Scientist: The target is the iron-sulfur cluster regulator IscR from Gammaproteobacteria.

Target sequence: MKLSSRSDYATKAMLELSTTPDKPVNLAYLAQVEDISISYLEQIFSLLRKHNLVKSVRGPGGGYILSKPMSEITISDIVKAIDMDRKSKKIAQSEQHSDPSHQPASQQMWEQLSCMVYDYLSTISLEDIHNARNLQLEHEQASSGTQAA

Starting minibinder: SEEEERLEEESETLIGLRDIILDLMKIINEFKILINREGLKLLKELIKVIEEFAKKVDPESVKYFREQLKELKKRFAEAVKRYKERERRRRR

Backbone model:
């Protein structure tokens, strides 16, 4: 399992959507903010929509919104949608031609580490990120006004 | 040959471990103020498991891998410090 730059861009896009959860955000805006092509974002959002993390809104002012509250979307959900697509698991399963219990030790290690990485990522919601940003801004403002060693 | 397959497998293992370490450092940097108590516990265990697997890999290759792991542990320690400082401020 490998966390990609696509996962990083997907997470940033989801954070942008979560800033205004009820207002659709168009891909041209997101492409400008993240400094990447619209075509690349279309690929990312295709996966996000497939995994029910966003939904499209038709018409003028249309775009994408979160499909569920930002408290229910974790970094693990986003990374799984981008990096552990079911197509990849399906291909790996179709390549399996031996007893599943007969696997190399390195594969068992990767499965353990992958599970542990996703467990860690599942503790961080989009809401947690927004709450942390607000707290950090408040603390930086307070610290600059009352800096004591 | 079996030796060639073994060396290739060890190389892929080292590359995979490095990628996980780099990804974790990237996540910690992006969300360095977001580690909660459960997340800190899980990340600590993950680092421990990575260290255990690194010990099973070829000793000469471990030098490069250990520098990256040392940096990850440093960033984890910084994240723990920030978390503890925020918890003290909340309790006031």
């Amino acid at each position: 399992m490998k966390l990609s730059s696509r996962s990083d861009y997907a997470t940033k896009a989801m954070l942008e959507l979560s800033t205004t959860p009820d207002k659709p955000v168009n891909l041209a805006y997101l492409a400008q903010v993240e400094d990447i092509s619209i075509s690349y974002l279309e690929q990312i959002f295709s996966l996000l929509r497939k995994h029910n993390l966003v939904k499209s809104v038709r018409g003028p002012g249309g775009g994408y919104i979160l499909s569920k509250p930002m408290s229910e979307i974790t970094i693990s959900d986003i990374v799984k949608a981008i990096d552990m697509d079911r197509k990849s698991k399906k291909i790996a399963q179709s390549e399996q031609h031996s007893d599943p219990s007969h696997q190399p030790a390195s594969q068992q290690m990767w499965e353990q580490l992958s599970c542990m990485v996703y467990d860690y990522l599942s503790t961080i919601s989009l809401e947690d990120i927004h709450n942390a940003r607000n707290l950090q801004l408040e603390h930086e403002q307070a610290s600059s006004g009352t800096q004591a060693a | 040959s079996e030796e060639e397959e073994r060396l290739e497998e060890e190389s892929e293992t080292l590359i995979g471990l490095r990628d996980i370490i780099l990804d974790l450092m990237k996540i910690i940097n992006e969300f360095k103020i977001l580690i909660n108590r459960e997340g800190l516990k899980l990340l600590k265990e993950l680092i421990k498991v990575i260290e255990e697997f690194a010990k099973k890999v070829d000793p000469e290759s471990v030098k490069y891998f250990r520098e990256q792991l040392k940096e990850l542990k440093k960033r984890f320690a910084e994240a723990v410090k920030r978390y503890k400082e925020r918890e003290r401020r909340r309790r006031r």

Colleague: All structures and binding effects here are computed, not measured, and could be mistaken.

Scientist: Which direction does affinity move with the binder replacement Leu46→Gln?

Colleague: Downward, in the prediction. Leu46, on the binder's second helix, rests against the target's Met116 and Val117, and the mutant has no reliable bound pose. A polar amide probably suits that greasy patch poorly.

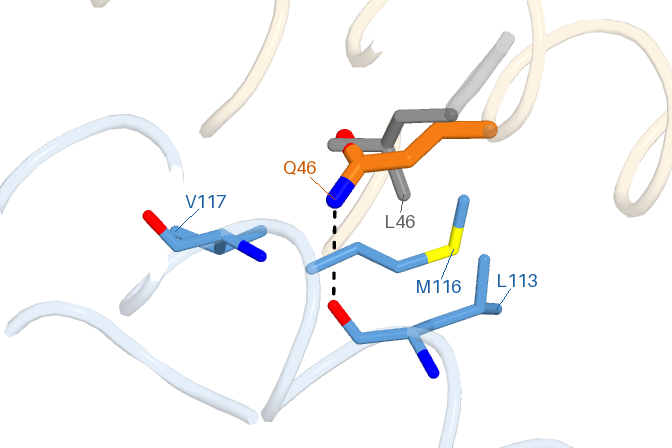
Leu46→Gln by the target's Leu113, Met116 and Val117, with the old side chain gray, the new orange and target residues blue. Throughout, dashed lines are the polar contacts of just the one model drawn; the text follows the consensus of the predictions, so the two can differ.

Scientist: Does Phe31→Tyr enhance binding?

Colleague: Yes, it is predicted to, and it becomes the baseline. This first-helix ring keeps the target's Ile129 and trades Thr11 for Ile124, while the binder's Asn36 loses a backbone hydrogen bond to target Thr123. Nestling against the isoleucines may be what helps.

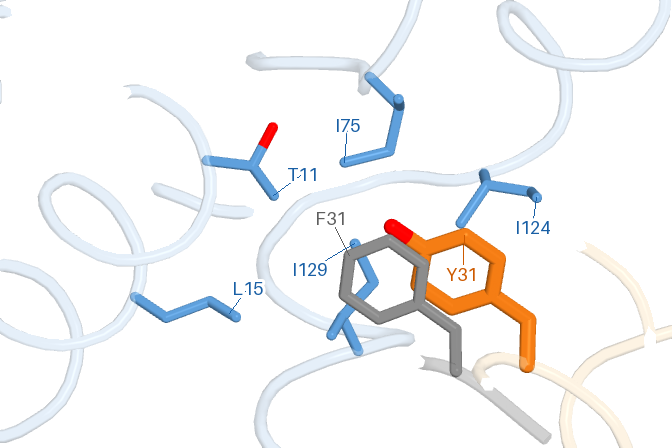
Phe31→Tyr with target Thr11, Ile124 and Ile129.

Scientist: Does Leu43→Gly + Val49→Ile + Phe53→Leu make the binder stick better?

Colleague: No, modelled binding is worse. These second-helix residues cover the target's Tyr120, Leu113 and Met116, and Ser106, Met109 and Trp110, respectively. No dependable pose remains. Glycine and leucine both remove packing surface, but the three effects can't be separated.

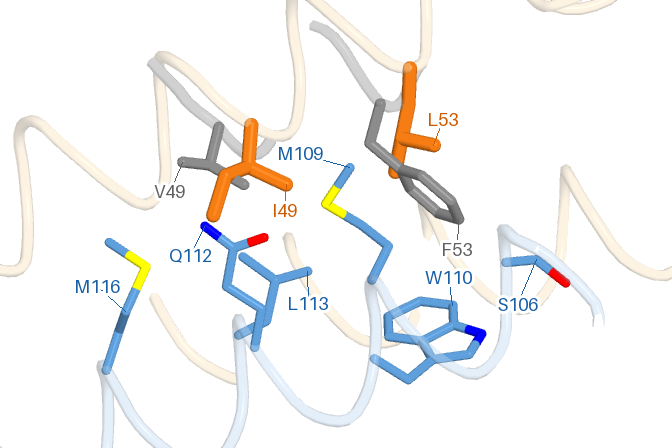
Val49→Ile and Phe53→Leu on the earlier pose, near target Met109, Trp110, Leu113 and Met116.

Scientist: Does Leu34→Phe improve binding, or is it a liability?

Colleague: Neither; it is predicted to be about neutral, so the baseline stays. The loop leucine lies against target Asp128, Ile129 and Ala132, whereas phenylalanine only grazes Gln136. Possibly compensating, the binder's Tyr31 gains a hydrogen bond to target Asp8, and its Arg86 settles against Leu135.

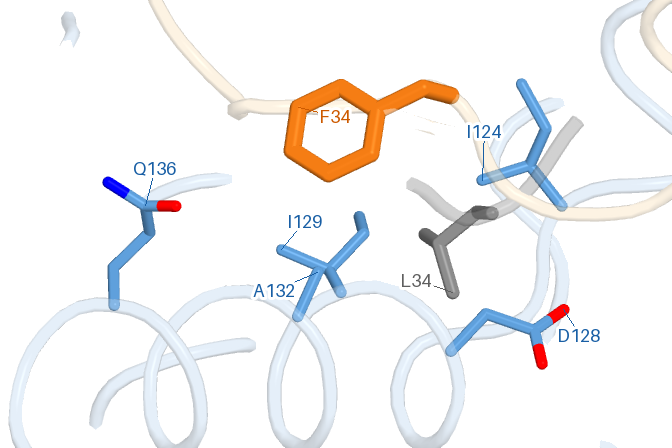
Leu34→Phe with target Asp128, Ile129, Ala132 and Gln136.

Scientist: How does Leu17→Met + Tyr31→Leu + Phe53→Pro alter recognition of the target?

Colleague: Predicted recognition worsens greatly, with no trustworthy pose. In the baseline, Leu17 meets the target's Trp110, Tyr31 its Ile124 and Ile129, and Phe53 the patch around Met109. Two aromatic rings go at once, and proline may also distort the second helix.

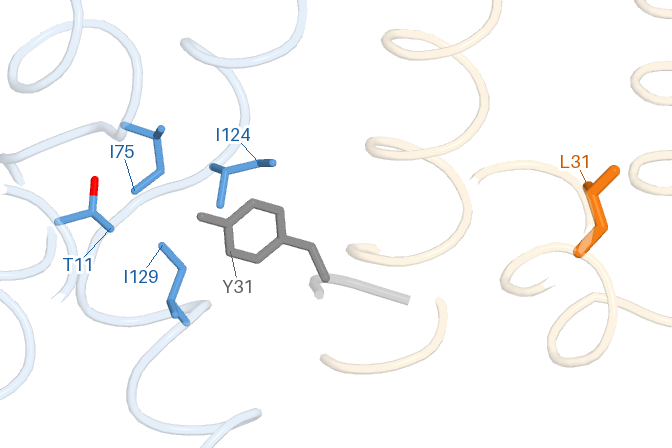
Tyr31→Leu on the earlier pose, near target Ile124 and Ile129.

Scientist: Which way does affinity go with Tyr31→Asn?

Colleague: Computed affinity falls, and the binder can't be placed with confidence. Small, polar asparagine presumably cannot replace the ring's packing against target Ile124 and Ile129.

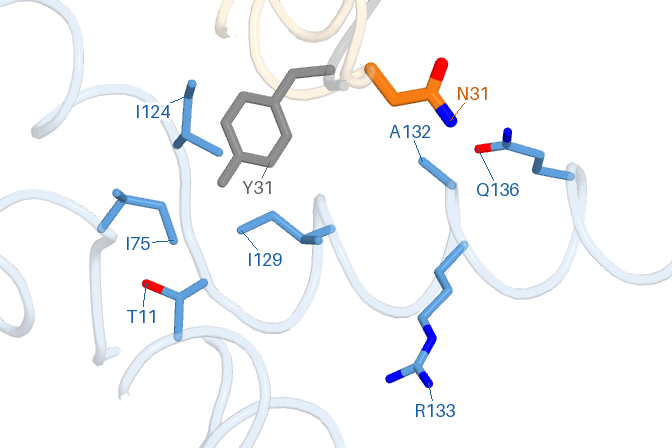
Tyr31→Asn on the earlier pose, near target Ile75, Ile124 and Ile129.

Scientist: Does Ile33→Val + Leu34→Tyr + Gly39→Ser enhance binding?

Colleague: Yes, the prediction improves, making this the baseline. In the binder's loop, position 33 goes from brushing target Ala132 to packing against Ile124, while position 34 retains only a light touch on Ala132. Gly39 hardly reaches the target's Tyr120; serine leans on it and hydrogen-bonds to Thr123. These gains may outweigh the looser position 34 and a lost salt bridge between binder Asp19 and target Lys2, though no replacement earns credit alone.

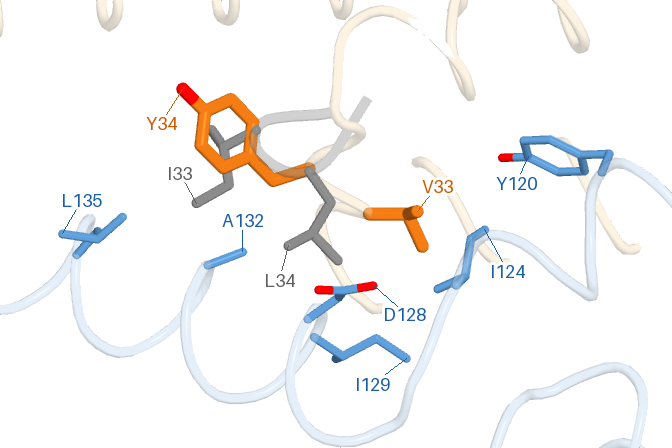
Leu34→Tyr and Ile33→Val with target Ile124, Ile129 and Ala132.

Scientist: Does Leu24→Lys + Glu45→Lys + Arg89→Tyr make it stick better?

Colleague: No, predicted binding is far worse, and the pose shifts. Leu24, on the first helix, packs against target Tyr120. Lysine instead pairs with Asp83 but lies among Val79, Val117 and Leu121, where burying a charge could be costly. Position 45 skims the target's Met116 either way, and position 89 loses its faint contact with His139.

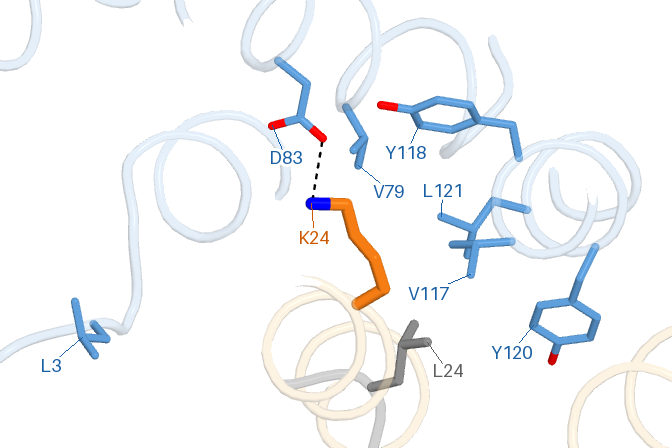
Leu24→Lys with target Val79, Asp83, Val117, Tyr120 and Leu121.

Scientist: Is Glu5→Trp + Leu24→Ala + Glu52→Trp an improvement or a liability?

Colleague: A large predicted liability, leaving no credible pose. Neither binder glutamate has a lasting target contact, while alanine is probably too short to reach the target's Tyr120 as Leu24 does. The bulky tryptophans could also contribute.

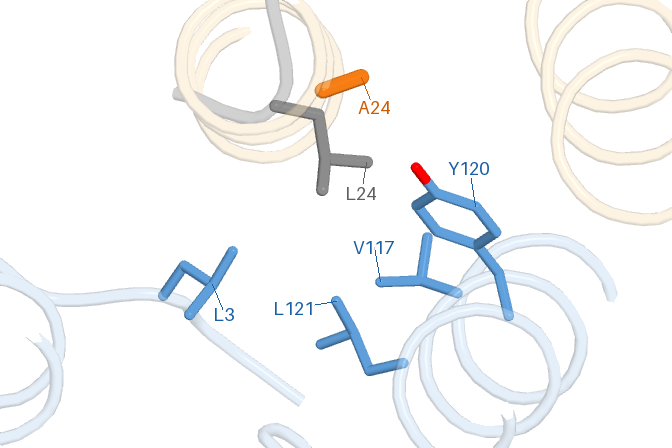
Leu24→Ala on the earlier pose, near target Val117, Tyr120 and Leu121.

Scientist: How does Leu17→Asp + Tyr31→Lys + Ser39→Gly alter recognition?

Colleague: Modelled recognition worsens sharply, and no convincing pose emerges. Charges replace side chains that pack against the target's Trp110 and, in this baseline, Leu15. Glycine also removes the hydroxyl that bonds to target Thr123. Any of these could hurt.

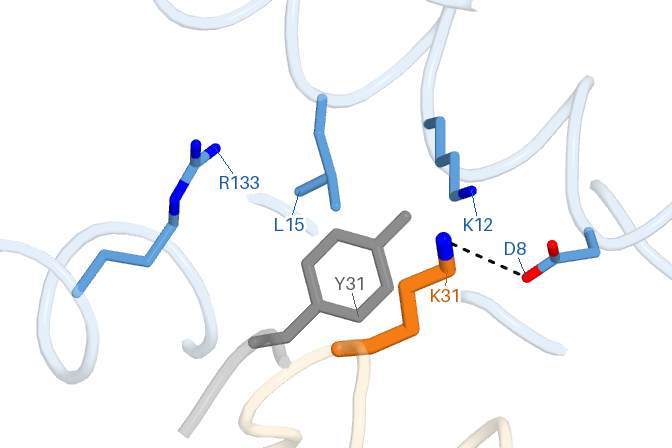
Tyr31→Lys with target Asp8, Lys12, Leu15 and Arg133.

Scientist: Where does affinity move with Val49→Thr?

Colleague: Upward, as computed, and this becomes the baseline. Threonine has valine's branched shape and keeps the same target partners, Leu113 and Met116. The binder's Lys32 gains contact with target Ala132, but the contacts don't clearly explain the improvement.

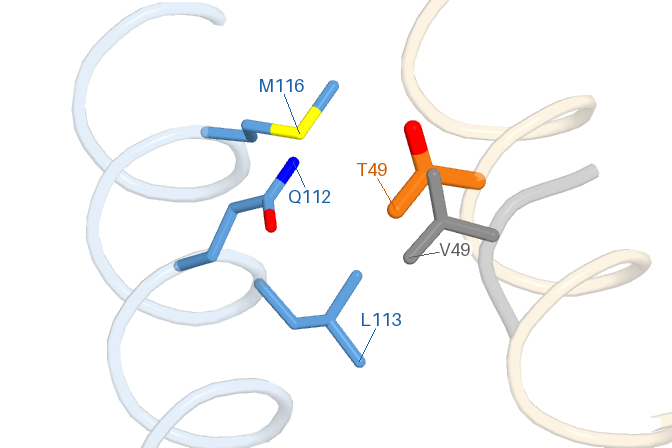
Val49→Thr with target Gln112, Leu113 and Met116.

Scientist: Does Asp23→Val + Val33→Phe + Thr49→Met enhance binding?

Colleague: No, it greatly reduces predicted binding. At position 23, on the first helix, valine still touches target Leu3 but cannot make aspartate's hydrogen bond to its backbone, a plausible cost. Position 33 leaves the target's Ile124 for Gln136, and methionine adds Gln112 to threonine's partners. The binder's Tyr31 also loses target Leu15.

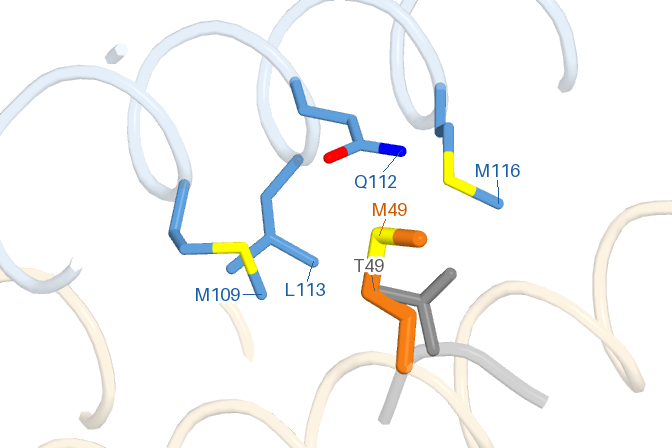
Thr49→Met with target Gln112, Leu113 and Met116.

Scientist: Would Leu42→Tyr + Leu43→Ile + Arg86→Ile make it stick better?

Colleague: No, expected binding is worse. Position 42 keeps target Tyr120 and exchanges Asp119 for Met116, hydrogen-bonding to its backbone. Position 43 stays on Tyr120, and position 86, on the third helix, goes from grazing target Leu135 to resting on His139. The binder's Leu24 and Glu38 lose Tyr120 and Thr123, respectively, which may offset the gains.

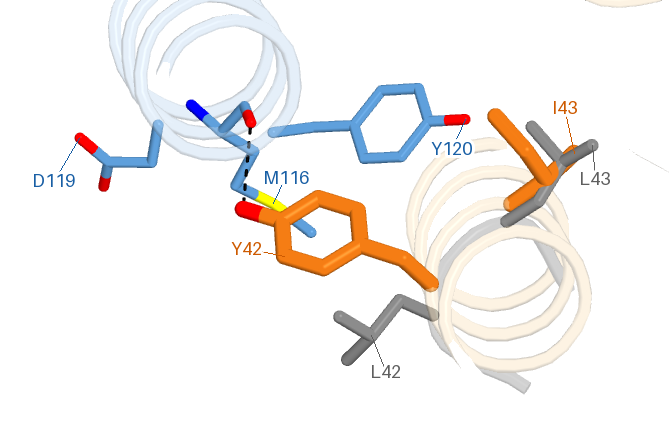
Leu42→Tyr and Leu43→Ile by target Met116, Asp119 and Tyr120, with the old binder laid onto the new pose.

Scientist: Does Leu42→Thr + Thr49→Asn + Lys56→Asn help, or is it a liability?

Colleague: It is a predicted liability. Position 42 keeps the target's Tyr120 but loses Asp119, position 49 keeps Met116 but loses Leu113, and position 56 stays on Met109. Thinner packing along the second helix is a likely cause.

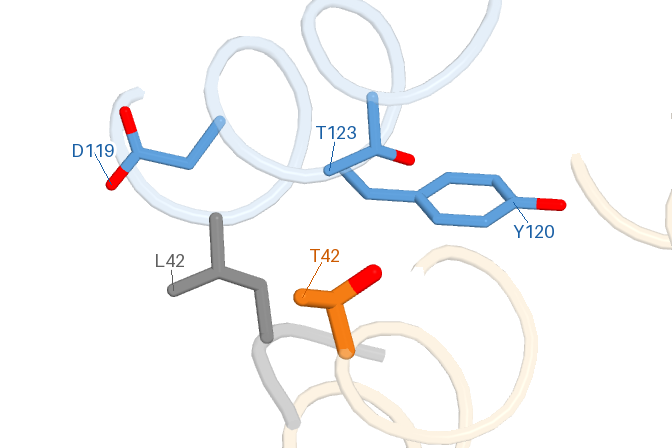
Leu42→Thr with target Asp119, Tyr120 and Thr123.

Scientist: How does Leu43→Ile alone alter recognition?

Colleague: Predicted recognition worsens. Both side chains meet target Tyr120, while binder Ile27 gains target Leu121 and binder Lys32 loses Ala132. That offers no clear explanation, though branching next to the backbone may fit this helical site less well.

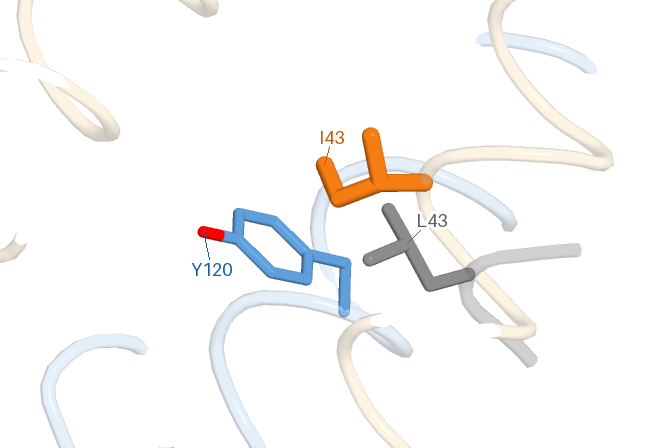
Leu43→Ile beside target Tyr120.

Scientist: Which direction does affinity take with Glu30→Gln + Lys32→Ser + Ile35→Leu?

Colleague: It stays about level in the prediction, so the baseline stands. Position 30 merely brushes the target, at Arg133 before and Asp8 after. Serine gives up lysine's contacts with target Ala132 and Gln136. Position 35 moves from skimming target Asp128 to packing against Ile124, which the binder's Val33 loses, so the changes may cancel.

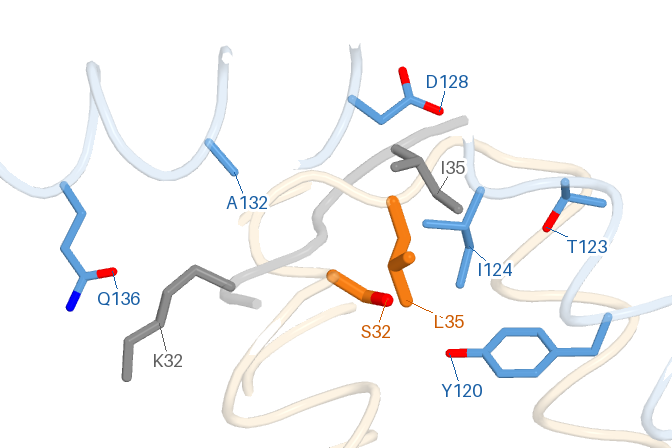
Ile35→Leu and Lys32→Ser with target Ile124, Asp128, Ala132 and Gln136.

Scientist: Does Val33→Glu + Ser39→Arg + Leu46→Ile enhance binding?

Colleague: Yes, predicted binding improves, and this becomes the baseline. Where Ser39 rests on target Tyr120, arginine stretches along Tyr120, Thr123 and Ile124, hydrogen-bonds to Thr123's side chain and backbone, and forms a salt bridge with Asp128. Position 33 leaves the target's Ile124 and just reaches Gln136, while position 46 keeps Met116 and Val117 but loses Tyr120. Arginine is an appealing explanation, but it isn't tested alone, and the pose shifts too.

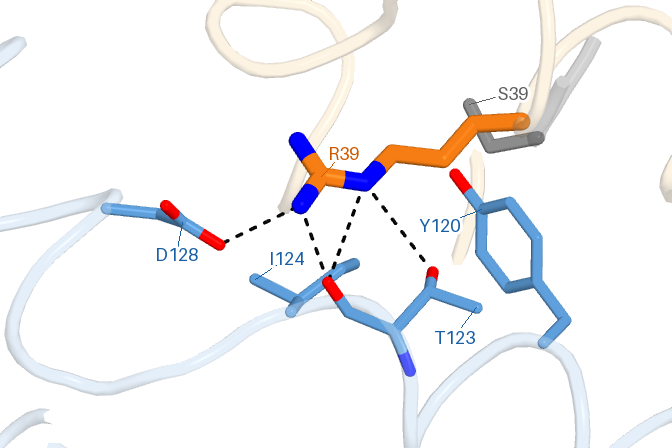
Ser39→Arg by target Tyr120, Thr123, Ile124 and Asp128, with the old binder laid onto the new pose.

Scientist: Which design is best overall?

Colleague: That last mutant, which has a confidently modelled interface and is predicted to bind far better than the start. It carries Phe31→Tyr + Ile33→Glu + Leu34→Tyr + Gly39→Arg + Leu46→Ile + Val49→Thr.

Final sequence: SEEEERLEEESETLIGLRDIILDLMKIINEYKEYINRERLKLLKEIIKTIEEFAKKVDPESVKYFREQLKELKKRFAEAVKRYKERERRRRR

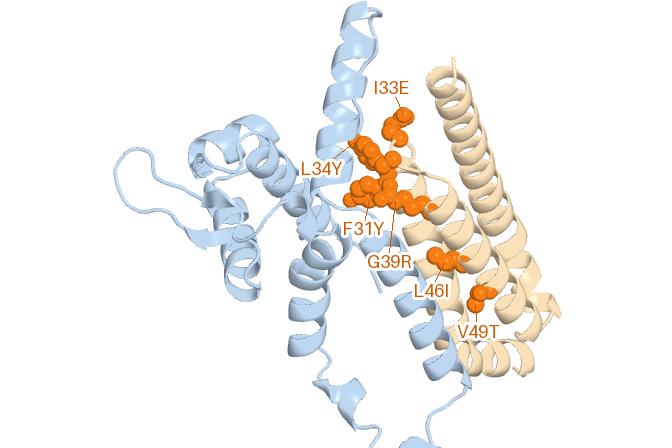
The final complex, with the target pale blue, the binder pale orange and side chains that differ from the start as orange spheres.

Scientist: What does this target want from a binder?

Colleague: The predictions favor mostly nonpolar coverage of the target's helical face from Met109 to Leu121, supplied by the binder's Leu17, Ile20, Ile27, Leu42, Leu43, Ile46, Ile50 and Phe53, with compact threonine at 49. They favor tyrosine at binder position 31, which ends up among target Ile75, Leu121, Ile124 and Ile129, with Tyr34 alongside on Ile129 and Ala132.

Polar side chains seem best where they have partners: binder Asp23 with the target's Leu3 backbone, Lys26 with Asp8, and Arg39 with Thr123 and Asp128. The binder's loop around positions 32 to 35 looks more forgiving.

The predictions argue against glutamine at 46, asparagine at 31 and isoleucine at 43, each tested alone. Less certainly, since the evidence comes from combined replacements, they discourage charges at 17, 24 or 31, shrinking the packing residues, and proline in the second helix.